# Fitting a nanobody to AF_1724

The target is AF_1724, an uncharacterized protein from *Archaeoglobus fulgidus*. Its site is a mostly helical surface where hydrophobic side chains lie among charged ones.

Target sequence: MEEKFRNCILGLAVGDALGMPVEGLSIENIRQLYGEVRDFLPSPYGDLNAGEWTDDTEQMVVLAESILETVYFDPENFAERLKRWFLETNSRRIGPSSTKAISNLMRGVHWTRAGVFSDTCGAAMRVAPIGLVYHFSLNLVERYAEISARVTHTGTAAIGGAVAVAVAIACNVLDFSDEEMLEEVLRRVEAYDNLLAEKIRYANEISDRDVEYAVEKLGNSISSLDVVPMAFYSYFAGKDFEESLIKAVNAGGDADSIAAICGAIKGAKGFAIPERWLEGLKDREFLEELATKLYELHMRIVKLT

Starting nanobody: QVQLQESGGGLVQAGGSLRLSCAASGYIDDSDAMGWYRQAPGKEREFVAAITSNGETAYADSVKGRFTISRDNAKNTVYLQMNSLKPEDTAVYYCAAMYYEGYTWTNYWGQGTQVTVSS

In silico complex, binder last:
């Protein structure tokens, strides 16, 4: 179990760092510039070095630290930590929906009203700690994932995307088969956004097709309607962690989010992360310690209930 | 549009105090937040303290309990009271006015004031 927590957190960061250099590129652009991305690269914009991650991992850390402080998810604590993170971060890759929501929070708008009507994937990309800590109750995972999304996003696909990712992680920690995990995900996501549920189902159905076909059918934009299904496609299509992450990154578009989500879900299943990626990852020891703290928190919660 | 001028920096012994001031040429009531950032040689600019439009304050962990941010809207001025200063507080301190307009977050910076804390 602790290894699954570790590989989920590290897998998210590895995916983020792998996808970072090709964010915004088409599959054709990636092929022309790199052939196939298989390892960490520096940003072509000069803002990040090879193995450095982005706001995906940073916001996941913010959510994890909120839960470590409050034990159970507290949206007011999370909103306060998001405001502080936004003031402190040097990242310039923060999405417009998160920026607007945090501006609302800074003006004193309550977290129940601060979120923006948007389907961008910012809620889904950070949700992993909820799926890890609360995996003992899929209903609690769903409820906390929904509430965590609403702090910044009110779009049905954004909320449904966060639920999908958190539930998938929880199911994988519980050793569900891929079929059992997908059934749980689809059943819950349907209540939020039918199109998202259908695209996740289709992502599994086309898992034997290549990445170019999957991008044509599912999309690779920053929308949760594209990112979440592409992350599920990449999860199903790869035989191991490495193969899934290479497929996710080489999808292009919002590649860092597709790969971060795929890496989280794949790591939660217990797939081993290639050592060469762990050796190159920024702040590996910090992320390993964070995963250990989340595991210890889970054990504490289960002992109390 | 807003212009900011910091003052009150200088040389001080460890354990001492300084009060920084930031005078604004526009009304600071319109900002989403006002804040202080600092930059030591060879380091990135880092967050120190902020005060939001609704009066909430935030502090970096390294200064919490030692620094206090406040503002005086009548004087169009933001203050940073720095107590129990340490050599690691040595930096150029920048005032920032932070606005969310047109779906963008824009910071207006002052020119900075040097704070040097000797051991």

Numbering is sequential along each chain and follows no antibody scheme. The nanobody's framework covers target Leu87 and Glu88, while its binding loops (CDR1, CDR2 and CDR3) reach target residues including Lys83, Ser103, Met106 and Arg107. All structures and outcomes here are computed, and none was measured.

Each candidate is made from, and compared with, the current lead, initially the starting nanobody.

## The CDR2 and CDR3 loops

Problem 1. What does p.Asn54Met do in CDR2?

Solution. It is predicted to destabilize the complex greatly. Binder Asn54 rests against target Arg107 and Gly108, but with methionine the nanobody has no reliable placement. A long side chain may fit poorly where the target helix ends.

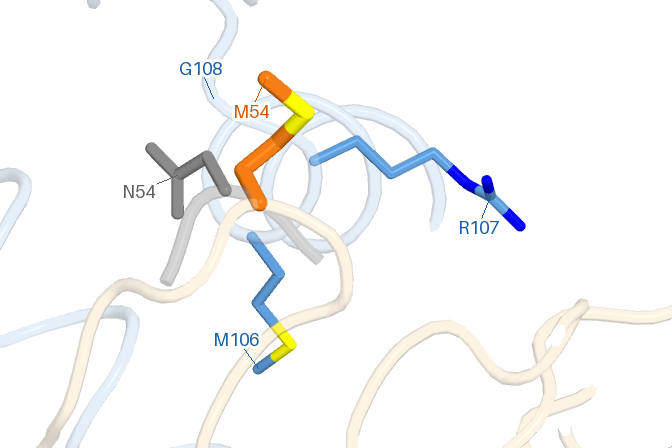
Close-up of p.Asn54Met (old side chain gray, new orange) with target Met106, Arg107 and Gly108 (blue). Each close-up shows one of several predicted models, with close polar atoms joined by dashes; the discussion ignores those that don't recur across predictions.

Problem 2. How does p.Glu56Ile in CDR2 fare together with p.Tyr100Asp and p.Trp105Leu in CDR3?

Solution. Predicted binding is much weaker, and the pose is uncertain. The candidate gives up a salt bridge to target Lys83 and two aromatic side chains that flank target Ser103. Any of these losses could be responsible.

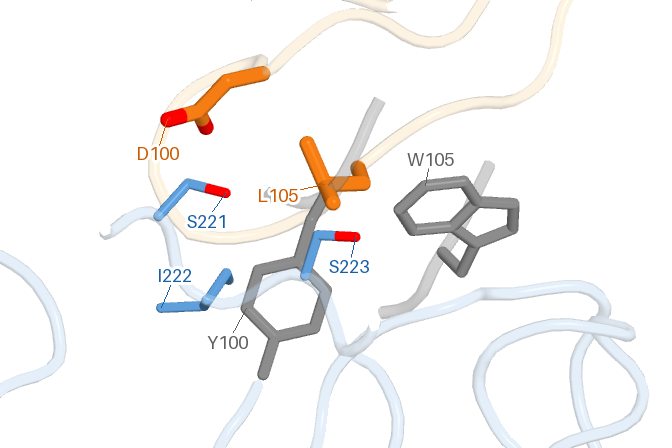
Mutations p.Trp105Leu and p.Tyr100Asp, with the old binder overlaid on the new pose, near target Ser221, Ile222 and Ser223.

Problem 3. What follows from combining p.Asn54Gly in CDR2 with p.Trp105Tyr and p.Asn107Glu in CDR3?

Solution. The candidate is superior by the score and becomes the current lead. Binder Gly54 trades asparagine's packing for a backbone-to-backbone hydrogen bond with target Met106, perhaps helped by glycine's flexibility. Binder Tyr105 keeps tryptophan's contacts with target Phe86 and Ser103, and touches Thr99 in place of Met106. Binder position 107 has no consistent partner before or after. No single mutation can be credited.

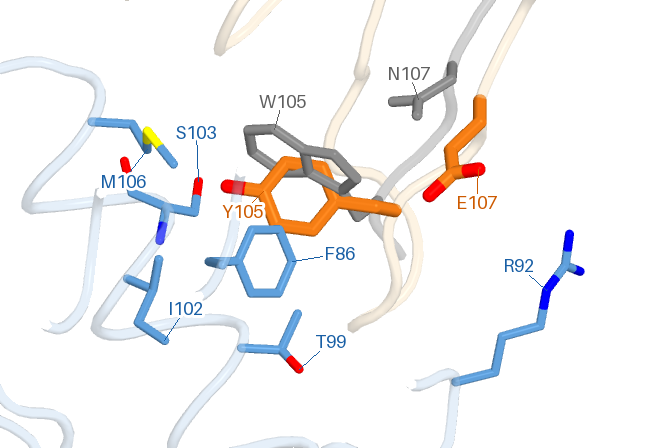
Mutations p.Trp105Tyr and p.Asn107Glu with target Phe86, Arg92, Thr99, Ile102, Ser103 and Met106.

## CDR2, from target Glu80 to Arg107

Problem 4. What is the effect of the charge reversal p.Glu56Lys?

Solution. Predicted binding is far weaker, with no dependable pose. Binder Glu56 pairs with target Lys83, though it also lies near the acidic Glu80. Losing that pairing and facing Lys83 with a positive charge probably outweighs any attraction to Glu80.

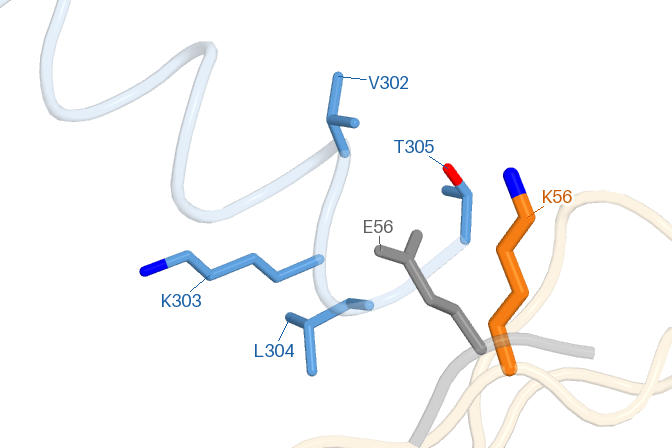
Mutation p.Glu56Lys, with the old binder overlaid on the new pose, near target Val302 to Thr305.

Problem 5. How does p.Thr52Gly perform alongside the reversions p.Gly54Asn and, in CDR3, p.Glu107Asn?

Solution. It is far inferior by the score. In the current lead, Thr52 and Gly54 both hydrogen-bond to the backbone of target Met106, and Thr52 also packs against that residue. Disturbing both may explain why the pose becomes unreliable, but the mutations are not separated.

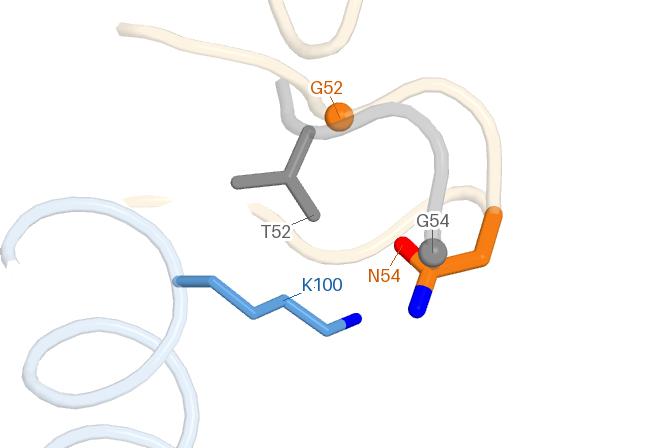
Mutations p.Gly54Asn and p.Thr52Gly, with the old binder overlaid on the new pose, near target Lys100.

Problem 6. What if p.Ser53Arg accompanies p.Gly54Asn and p.Glu107Asn?

Solution. The set is predicted to destabilize the complex severely, leaving its geometry uncertain. Binder Ser53, like Gly54, hydrogen-bonds to the backbone of target Met106. Arginine might break that bond or repel target Arg107, although the reversions could also be responsible.

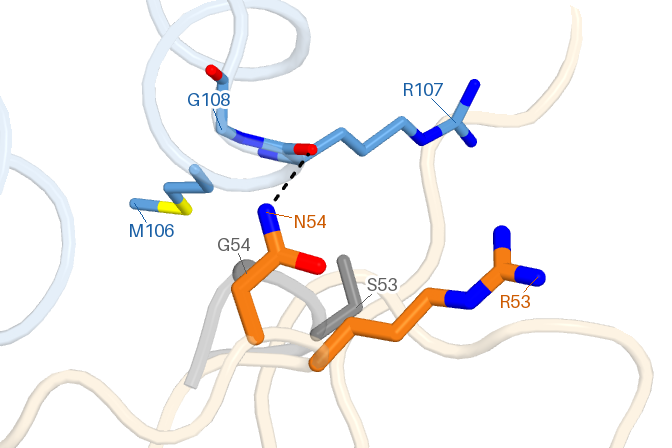
Mutations p.Gly54Asn and p.Ser53Arg with target Met106, Arg107 and Gly108.

Problem 7. What does p.Ser53Met do alone?

Solution. Predicted binding is much weaker, and no trustworthy pose emerges. Methionine lacks the hydroxyl with which serine can bond to the backbone of target Met106. That may contribute, but without new contacts to inspect, the cause remains open.

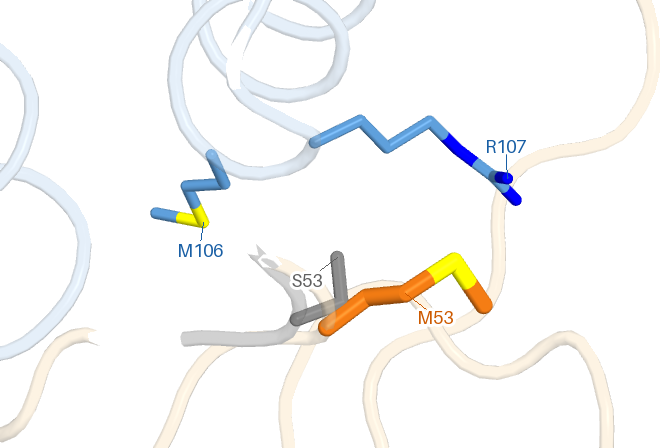
Mutation p.Ser53Met with target Met106 and Arg107.

Problem 8. How does p.Glu56Trp compare with the current lead?

Solution. It is about level by the score and is not kept. The salt bridge to target Lys83 goes, but tryptophan hydrogen-bonds to target Glu80 and lies against Glu80, Lys83, Arg84 and Leu87. Together with contact changes elsewhere, this broad packing appears to offset the lost charge pair.

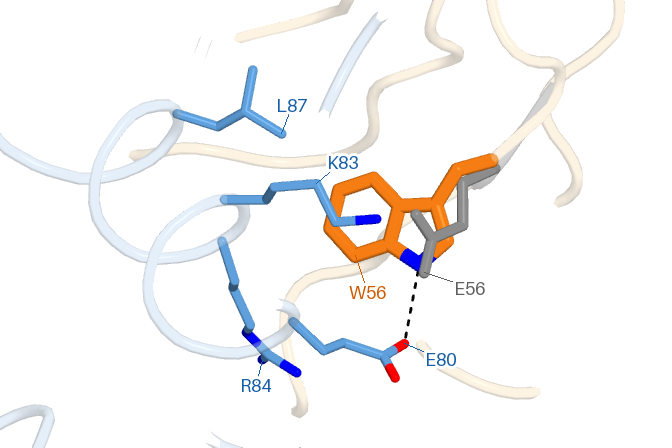
Mutation p.Glu56Trp with target Glu80, Lys83, Arg84 and Leu87.

Problem 9. What happens when p.Glu56Asp shortens the same side chain?

Solution. It is predicted to stabilize the complex and joins the current lead. Aspartate, like glutamate, forms a salt bridge with target Lys83 and sits near target Glu80, so the contacts do not explain the gain. Possibly the shorter chain loses less freedom on binding.

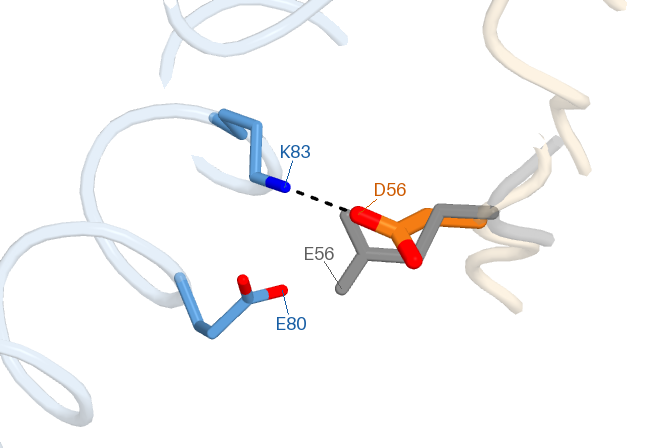
Mutation p.Glu56Asp with target Glu80 and Lys83.

Problem 10. What comes of introducing a ring through p.Ser53Phe?

Solution. Predicted binding is essentially unchanged, and binder Ser53 stays. Phenylalanine exchanges the hydrogen bond to target Met106 for packing against target Arg107. A flat ring suits arginine and may compensate where methionine does not, so size alone cannot explain this position.

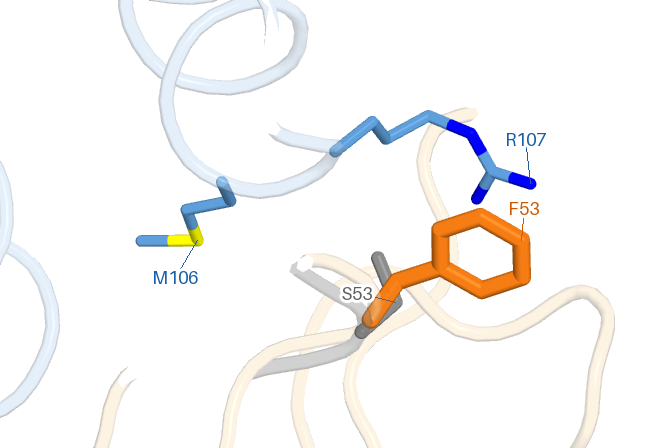
Mutation p.Ser53Phe with target Met106 and Arg107.

## CDR1 and CDR3 around target Ser103

Problem 11. How does p.Tyr100Ser fare in CDR3?

Solution. It roughly ties by the score and is not carried forward. Binder Tyr100 lies against target Thr99, Lys100 and Ser103, whereas serine hydrogen-bonds to Ser103. Binder Met98 and Tyr103 gain packing against target Leu87 and Pro96 respectively, but binder Tyr59 and Asp61 lose their links to target Arg84. The changes seem to cancel.

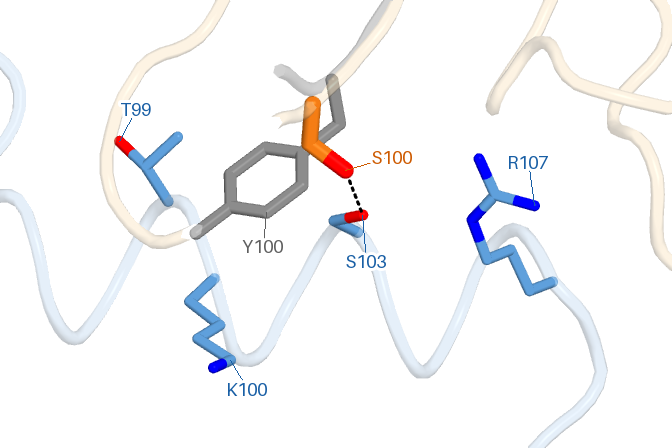
Mutation p.Tyr100Ser with target Thr99, Lys100, Ser103 and Arg107.

Problem 12. What is the effect of p.Asp32Trp in CDR1?

Solution. It is predicted to destabilize the complex greatly, and the nanobody cannot be placed with confidence. Binder Asp32 hydrogen-bonds to target Ser103, touches Met106 and forms a salt bridge with Arg107. Tryptophan removes the charge and probably crowds this spot.

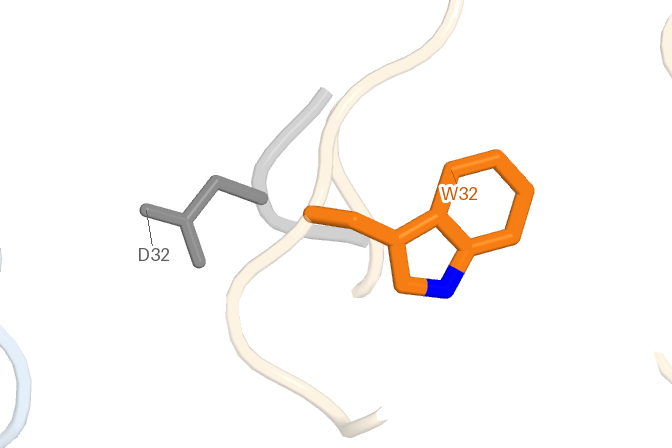
Mutation p.Asp32Trp, with the old binder overlaid on the new pose and no target residue near enough to draw.

Problem 13. What does p.Tyr100Thr do in CDR3?

Solution. Predicted binding is much stronger, making this the current lead. Threonine keeps tyrosine's packing against target Lys100 and Ser103 but leaves Thr99. Among other shifts, binder Met98 moves from target Phe86 to Leu87, and binder Tyr103 meets target Pro96. Serine gains the Leu87 and Pro96 contacts too, so threonine's advantage may lie in being compact while still offering a methyl group for packing.

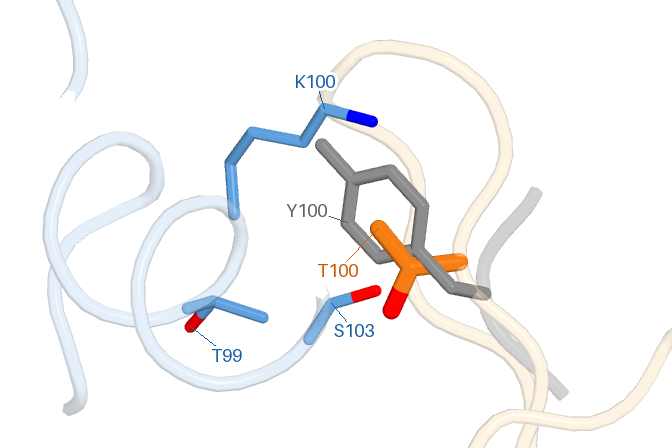
Mutation p.Tyr100Thr with target Thr99, Lys100 and Ser103.

## CDR2 beside target Lys83

Problem 14. What follows from p.Asp56Gln?

Solution. The candidate is inferior by the score, so binder Asp56 remains. Glutamine hydrogen-bonds to target Glu80 and Lys83, relieving the like-charge pairing but forfeiting the salt bridge, which seems to be worth more. Binder Arg45 also comes near target Arg92, possibly adding repulsion.

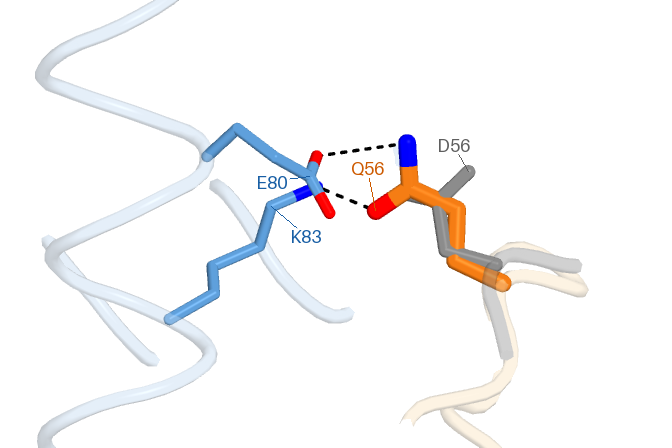
Mutation p.Asp56Gln with target Glu80 and Lys83.

Problem 15. How does the nearby p.Ala58Tyr fare?

Solution. It is predicted to stabilize the complex and is kept. Alanine only grazes target Leu87. Tyrosine lies against target Lys83, Arg84 and Leu87 and hydrogen-bonds to Glu80 and Lys83. Its ring plausibly suits the hydrocarbon parts of these side chains, and its hydroxyl the charged tips. Elsewhere, binder Lys64 no longer sits near the like-charged target Arg84, and binder Glu44 loses its hydrogen bond to target Asn90.

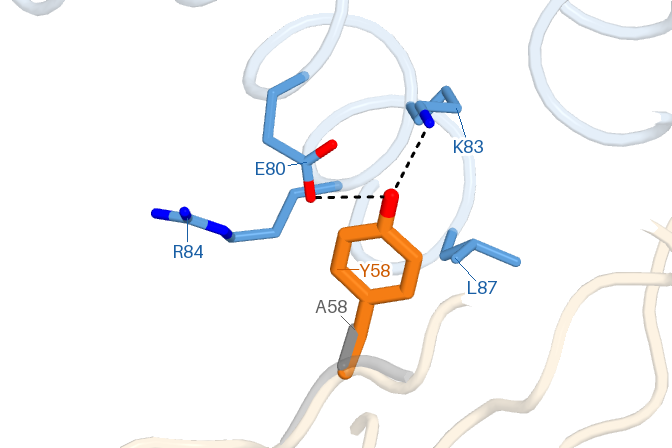
Mutation p.Ala58Tyr with target Glu80, Lys83, Arg84 and Leu87.

## The whole interface

Candidate 15 is the best overall, far superior to the start by the score, with a confidently predicted interface. It carries p.Asn54Gly, p.Glu56Asp, p.Ala58Tyr, p.Tyr100Thr, p.Trp105Tyr and p.Asn107Glu.

Final nanobody: QVQLQESGGGLVQAGGSLRLSCAASGYIDDSDAMGWYRQAPGKEREFVAAITSGGDTYYADSVKGRFTISRDNAKNTVYLQMNSLKPEDTAVYYCAAMYTEGYTYTEYWGQGTQVTVSS

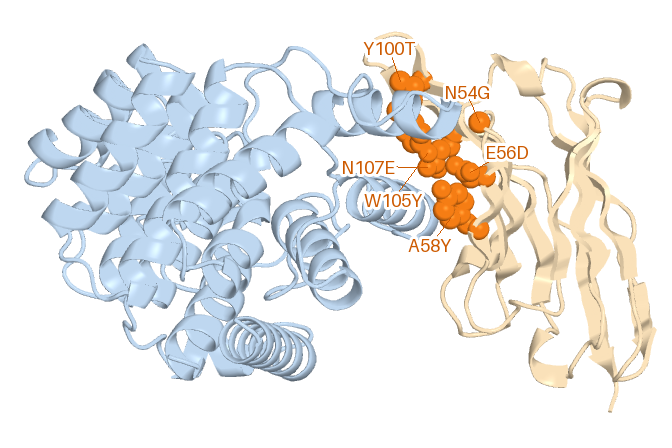
The final complex, with the target pale blue, the binder pale orange and side chains that differ from the start as orange spheres.

The predictions favor covering target Leu87 with nonpolar surface, here from binder Phe47, Ala50, Tyr58 and Met98. Beside target Lys83, they prefer a short acid at binder position 56 and a ring that can also hydrogen-bond at 58.

Around target Ser103, Met106 and Arg107, they favor binder Asp32, a compact threonine at 100, and a CDR2 that bonds to the target backbone through Thr52 and Gly54. Binder Tyr105 covers target Phe86, and binder Glu107 pairs with target Arg92 in the final model, although these two and Gly54 are supported only as a group.

The predictions argue against tryptophan at binder position 32, methionine at 53 or 54, and lysine at 56. Bulk is expected to help where it fills open space, as at 58, while rings that displace an existing polar contact at 53 or 56 only break even.